Shaping a nanobody against a Legionella DUF2188 protein

The starting design is a nanobody modelled against the strands and adjoining loops of a DUF2188 domain-containing protein from Legionella. Structures and outcomes alike come from comparing computer predictions, and nothing is measured.

Target sequence: MNTNDYHVVPNNKIGGSDVKREQASRASRHFETQQKAIDAARKMSRRERTELFIHGMDGKILRRDSHGHDPVSSKG

Starting nanobody, numbered sequentially along the chain: QVQLVESGGGLVQPGRSLRLSCAASGYISRILYAAWYRQAPGKQRELVASILFDGETNYADSVKGRFTISRDNGKNTVYLQMNSLKPEDTAVYYCNVNGYDYWGQGTQVTVSS

Predicted complex (target, then binder):
């Protein structure tokens, strides 16, 4: 089932990163830093049980979080 | 296991056009990022064009206005329309899907009078 996943995409024009929905039903949200964008998107993706894709500067997918992971659990 | 098959290359005269296709198959659910790279003999592979899930595109300066990347979401297929071809476009062209480390054999484009 398609879940209209969340994406964090660098904004090469103004810096920072945008949070976008895969199926664009509303405008993207801009954040001044990638970490702020990730934090916001992770909260939303966990609530809606979607995947979260984090893109690099060239657009490639760098990371995929299915339900988000607590940063402490990823320190292993 | 993802297989990428590039096609559509050939030998053409300067100023002519070619349309490349990239068929993606295997364990791939959908295309969220697609790109075309090229590699000329003795040079590093370079990004030519890319397209994101929302339709946003980027192009190398050397091909802007001449090349157009597109995709068919229902067919897991990526395209590169190449117009006004120049000798410096001669290379093996490779597609990439989602930025994963899967590559096909590429398709040779040779532009020569």
């Amino acid at each position: 089932m398609n879940t209209n996943d969340y994406h964090v995409v660098p904004n090469n024009k103004i810096g920072g990163s945008d949070v976008k929905r895969e199926q664009a039903s509303r405008a993207s949200r801009h954040f001044e830093t990638q970490q702020k964008a990730i934090d916001a998107a992770r909260k939303m993706s966990r609530r809606e049980r979607t995947e979260l894709f984090i893109h690099g500067m060239d657009g490639k997918i760098l990371r995929r979080d299915s339900h988000g992971h607590d940063p402490v659990s990823s320190k292993g | 296991q993802v297989q990428l098959v590039e096609s559509g290359g050939g030998l053409v005269q300067p100023g002519r056009s070619l349309r490349l296709s990239c068929a993606a198959s295997g364990y791939i659910s959908r295309i969220l990022y697609a790109a075309w790279y090229r590699q000329a003999p003795g040079k590093q592979r370079e990004l030519v064009a890319s397209i994101l899930f929302d339709g946003e595109t980027n192009y190398a300066d050397s091909v802007k206005g001449r090349f157009t990347i597109s995709r068919d979401n229902g067919k897991n297929t990526v395209y590169l329309q190449m117009n006004s071809l120049k000798p410096e476009d001669t290379a093996v062209y490779y597609c990439n899907v989602n930025g994963y480390d899967y590559w096909g054999q590429g398709t040779q484009v040779t532009v020569s009078s």

In CDR1, R30 forms salt bridges with target D5 and E22, L32 rests on target H7, E22, F53 and I61, and Y33 covers target G59 and K60. In CDR2, L52 meets target G59, the binder's own F53 lies against target H7, V9, K20, E22 and H55, and D54 and E56 pair with target K20. Framework Y37 hydrogen-bonds to target K60, and N98 in CDR3 touches target I61. All mutations are in the binder, each variant being built on the current lead and compared with it.

Is Y33R+L52V+D54N+N98I predicted to bind more tightly than the starting design? It replaces residues touching target G59, K60 and I61, and an acid paired with target K20. No, far less tightly, and no reliable pose emerges. Arginine beside target K60 may be repelled, though any of the mutations could be responsible.

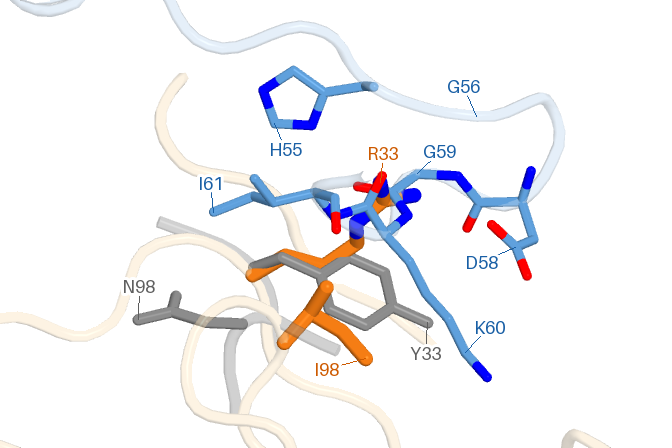
Y33R and N98I, laid onto the earlier pose near target G59, K60 and I61, with old side chains gray, new ones orange and target residues blue. The close-ups each come from a single predicted structure, whose polar contacts are dashed; a bond that most other predictions lack is treated as absent in the text.

Does R30N+Y33D+S50W+L52F compromise predicted recognition? R30 pairs with target D5 and E22, Y33 and L52 meet target G59, and S50 grazes target D58. Yes, severely, leaving the placement uncertain. Asparagine cannot keep the salt bridges, and the larger side chains at binder 50 and 52 may crowd the target loop.

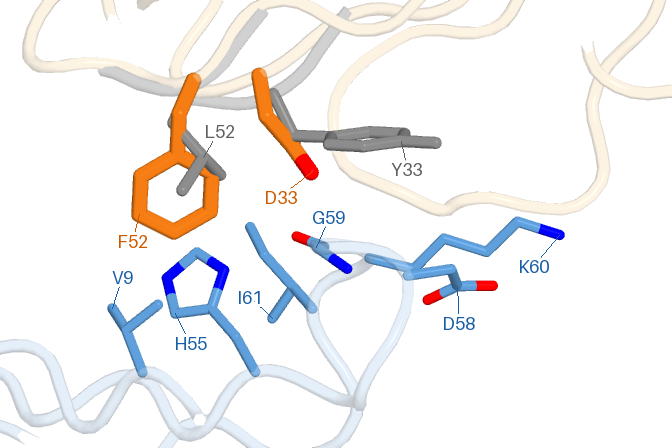
L52F and Y33D, laid onto the earlier pose near target D58, G59 and K60.

Should Y33H+S50D+L52D+N98Q make the binder stick better? All the original residues lie along the target loop from D58 to I61. No, predicted binding is much worse, with no dependable pose. Adding acids near target D58 plausibly brings repulsion while sacrificing nonpolar contact.

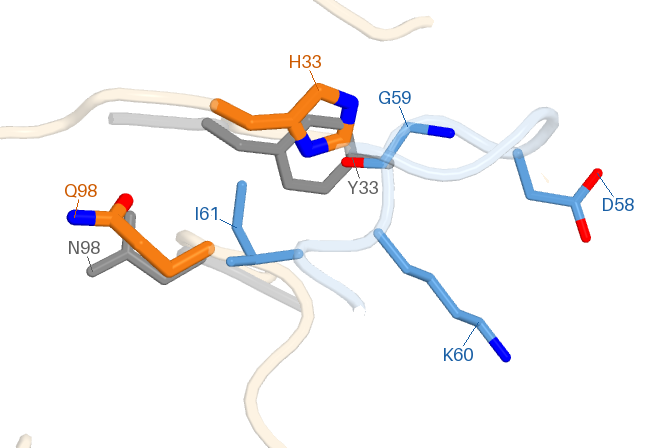
Y33H and N98Q beside target D58, G59, K60 and I61.

Does F53Y tighten predicted binding? This phenylalanine sits against target H7, V9, K20, E22 and H55. No, the variant is far weaker and cannot be placed with confidence. Only a hydroxyl is added, so the site may lack room or a hydrogen-bond partner for a polar group at the ring's tip.

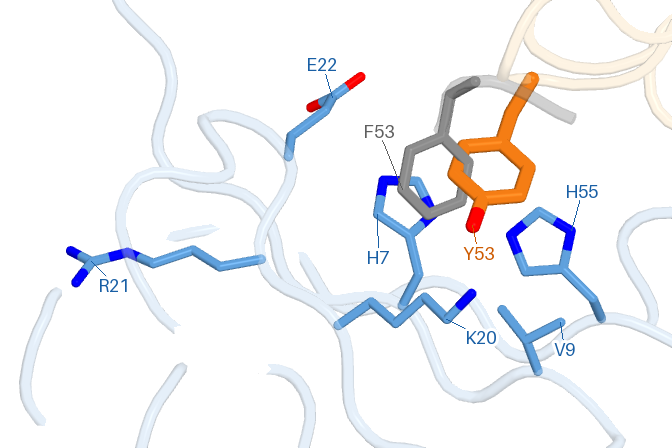
F53Y among target H7, V9, K20, E22 and H55.

Is L52A+F53T expected to compromise recognition? It shrinks both the leucine on target G59 and the ring near target H7 and K20. Yes, badly, and the model finds no settled pose. The smaller side chains probably leave too little surface to pack against the target.

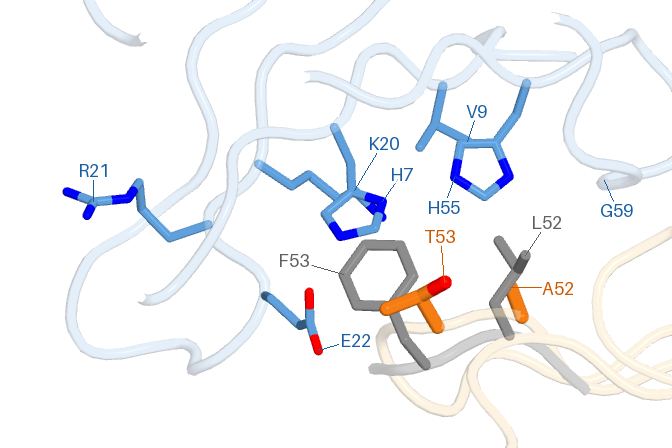
F53T and L52A, laid onto the earlier pose near target H7, K20 and G59.

Does F53W+N58Y help the binder stick in the model? It changes that same ring and an asparagine with no steady target contact. Yes, predicted binding improves, and this becomes the current lead. W53 packs against target H7, K20 and E22 and hydrogen-bonds to the E22 backbone, which its indole NH can do and phenylalanine cannot. Y58 spreads over target N12, M57, D58 and G59.

Elsewhere, Y33 reaches target I61, L47 meets target D58, and S50 bonds to that aspartate's backbone, while Y37 loses target K60 and N98 slips from target I61. Either mutation, or both, could drive the gain.

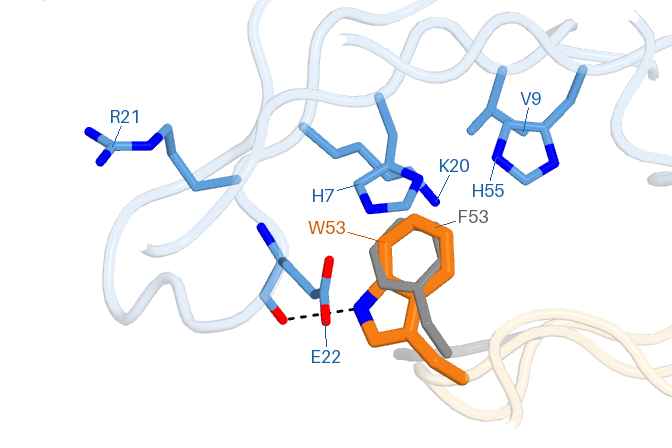
F53W among target H7, V9, K20, E22 and H55.

Is L32V+Y58K predicted to bind more tightly than the current lead? L32 lies on target H7, E22, F53 and I61, and Y58 on target N12 and M57 through G59. No, much less tightly, with no trustworthy pose. Valine may fall short of its partners, and lysine lacks the ring's flat face, even if its charge could suit target D58.

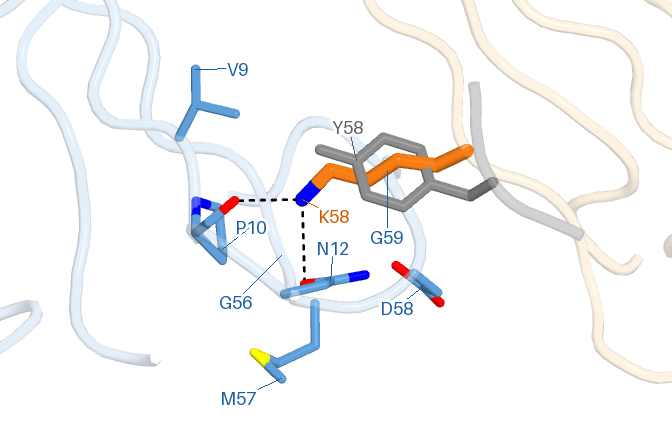
Y58K near target N12, M57, D58 and G59.

Does G99S compromise modelled recognition? This CDR3 glycine only brushes target K60. No, recognition improves, and the mutation is carried forward. S99 packs on target I61 and hydrogen-bonds to its backbone. This is the only change, so the gain belongs to serine, probably because a small polar side chain can reach an available backbone partner.

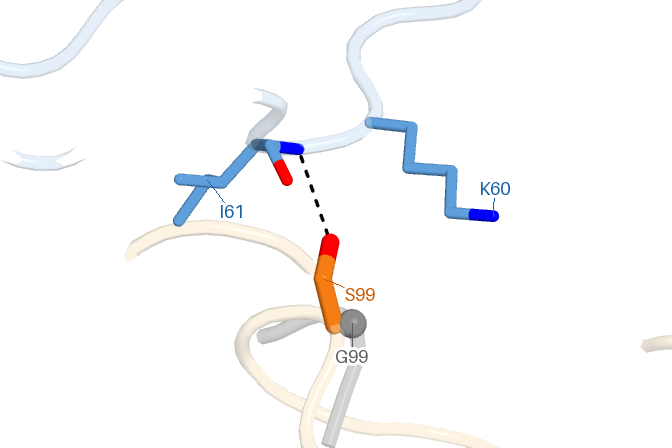
G99S beside target K60 and I61.

Should Y100N make the binder stick better? The tyrosine makes no lasting contact with the target. No, predicted binding stays roughly where it was, and the current lead stands. Asparagine makes no steady contact either, which likely explains the indifference.

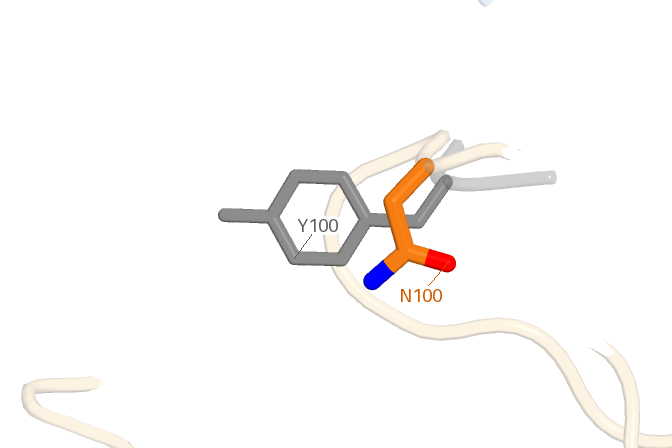
Y100N, with no target residue close enough to draw.

Is R30N+S50T expected to bind more tightly? R30 pairs with target D5 and E22, and S50 bonds to the backbone of target D58. No, far less tightly, and the pose is unresolved. Losing the positive charge is a likely cost, though threonine's extra methyl could also disturb the backbone bond.

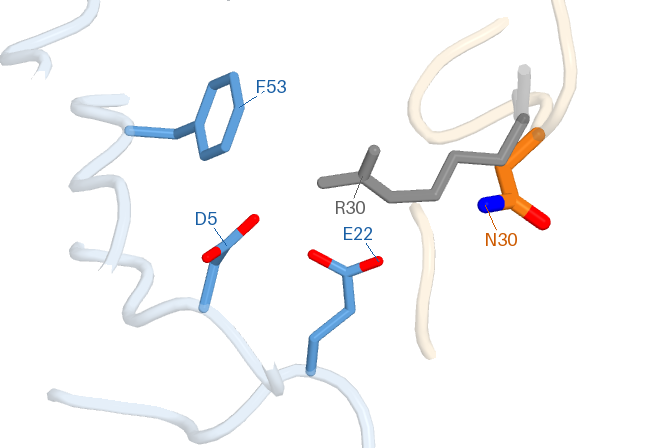
R30N, laid onto the earlier pose near target D5, E22 and F53.

Does Y58F+N98I compromise predicted recognition? In the current lead, Y58 rests on target D58 and N98 barely reaches target I61. Yes, heavily, and no credible pose remains. The tyrosine hydroxyl may matter, or isoleucine may fit poorly in CDR3, but the contacts do not settle it.

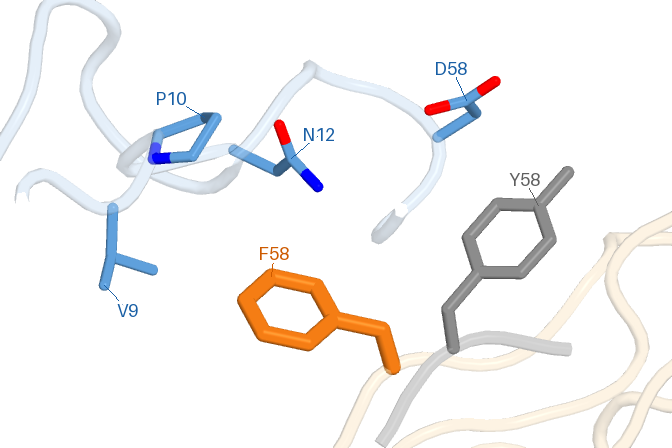
Y58F near target V9, P10, N12 and D58.

Would Y58L+N98K make the binder stick better? It alters the same residues, facing target D58 and I61. No, modelled binding is much worse, with no firm placement. Leucine gives up the aromatic face, and lysine may bring an unwelcome charge toward target K60.

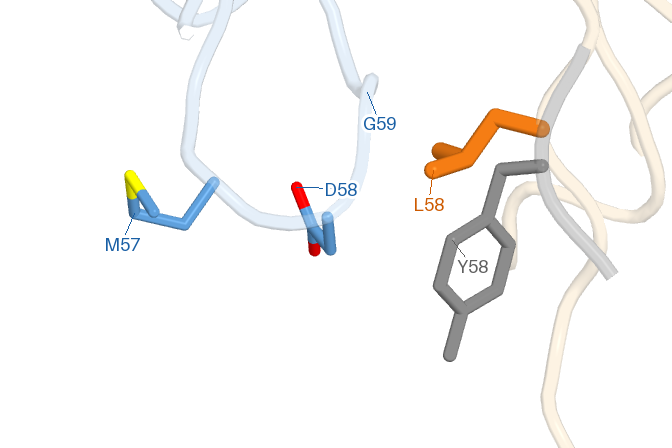
Y58L beside target M57, D58 and G59.

Is S29A+L32I+Y33L+S99G predicted to tighten binding? S29 has no steady contact, L32 touches target H7, E22 and F53, Y33 covers target G59 through I61, and S99 bonds to target I61. No, binding is far weaker and the pose uncertain. Restoring glycine undoes an earlier gain, and reshaping the CDR1 side chains may loosen packing further.

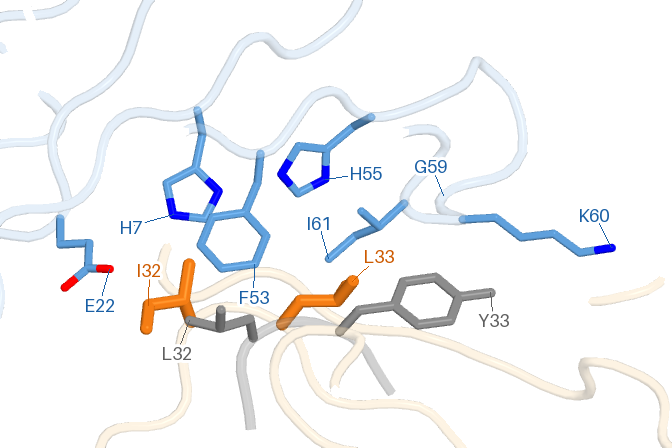
L32I and Y33L near target H7, E22, F53, G59, K60 and I61.

Does D54F+E56M+T57L+Y100N compromise predicted recognition? D54 and E56 both form salt bridges with target K20, while T57 and Y100 have no steady partners. No, recognition improves, and this becomes the current lead. F54 packs on target V9 and K20, and M56 on target P10, although L52 loses a contact with target V9. L57 and N100 remain without steady contacts.

Covering valine, proline and the lysine's hydrocarbon stem may be worth more than salt bridges that compete with water. Y100N made little difference alone, which points to the CDR2 mutations without singling one out.

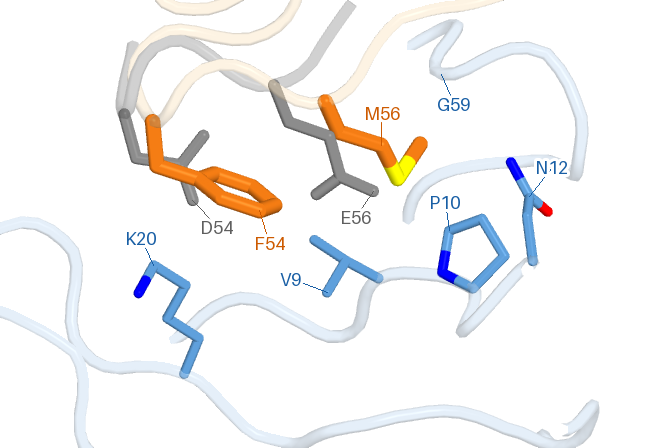
E56M and D54F near target V9, P10 and K20.

Should L32F+Y58Q make the binder stick better? L32 sits on target H7, E22, F53 and I61, and Y58 on target D58. No, predicted binding is much worse. F32 keeps the same partners, but Q58 only skims target N12, M57 and D58. Y33 loses target I61, and M56 shifts from target P10 to V9. The lost tyrosine packing is a likely cause, though the bulkier F32 may also displace its neighbours.

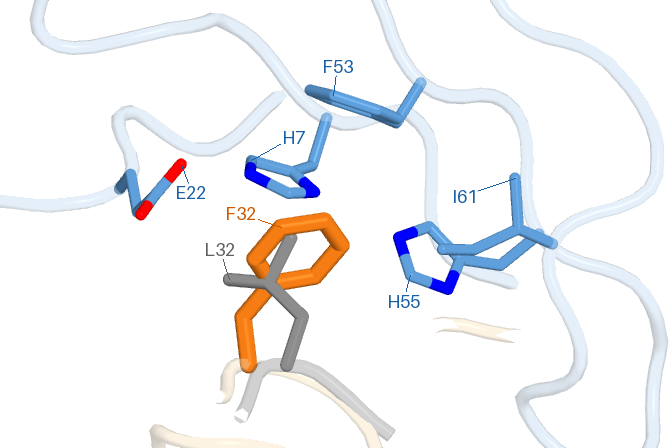
L32F among target H7, E22, F53, H55 and I61.

Is Y33P+F54L predicted to bind more tightly? Y33 covers target G59 through I61, and F54 lies on target V9 and K20. No, far less tightly, and no convincing pose is found. Both rings' broad contacts are given up, and proline may also distort the binder's backbone.

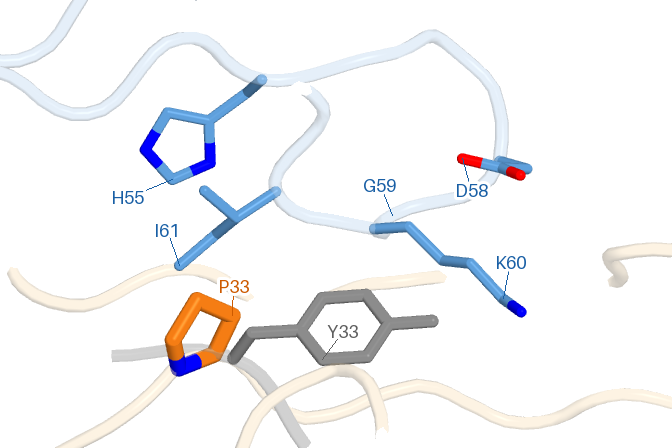
Y33P near target D58, G59, K60 and I61.

The best design overall carries F53W+D54F+E56M+T57L+N58Y+G99S+Y100N. It has a confidently modelled interface and is predicted to bind far better than the start.

Final nanobody: QVQLVESGGGLVQPGRSLRLSCAASGYISRILYAAWYRQAPGKQRELVASILWFGMLYYADSVKGRFTISRDNGKNTVYLQMNSLKPEDTAVYYCNVNSNDYWGQGTQVTVSS

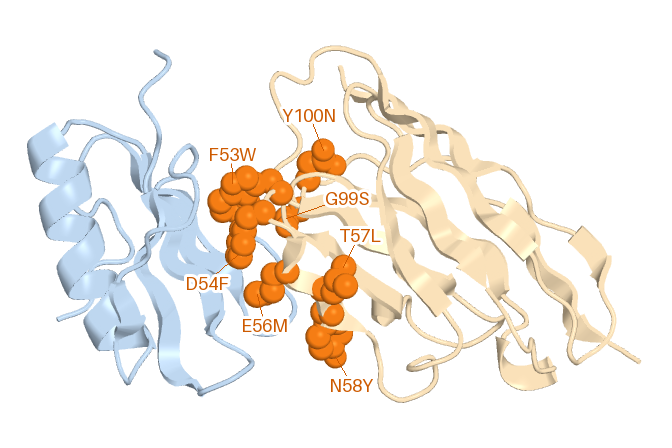
The final complex, with the target pale blue, the binder pale orange and side chains that differ from the start as orange spheres.

Against this target, the predictions favor broad packing supported by hydrogen bonds to the target backbone. In CDR2, that means tryptophan at binder 53 against target H7, K20 and E22, with nonpolar F54 and M56 covering target V9, P10 and K20. Along the target loop from D58 to I61, they favor tyrosines at binder 33 and 58, leucines at 47 and 52, and small serines at 50 and 99 that bond to the backbone. They also favor keeping positive R30 opposite target D5 and E22, and L32 against target F53 and I61. Binder 100 accepts either tyrosine or asparagine.

The predictions argue against tyrosine at binder 53, acids near target D58, and replacing R30, L32, Y33 or Y58. Only the first of these warnings rests on a single mutation, and the others come from combined changes, so they are less certain.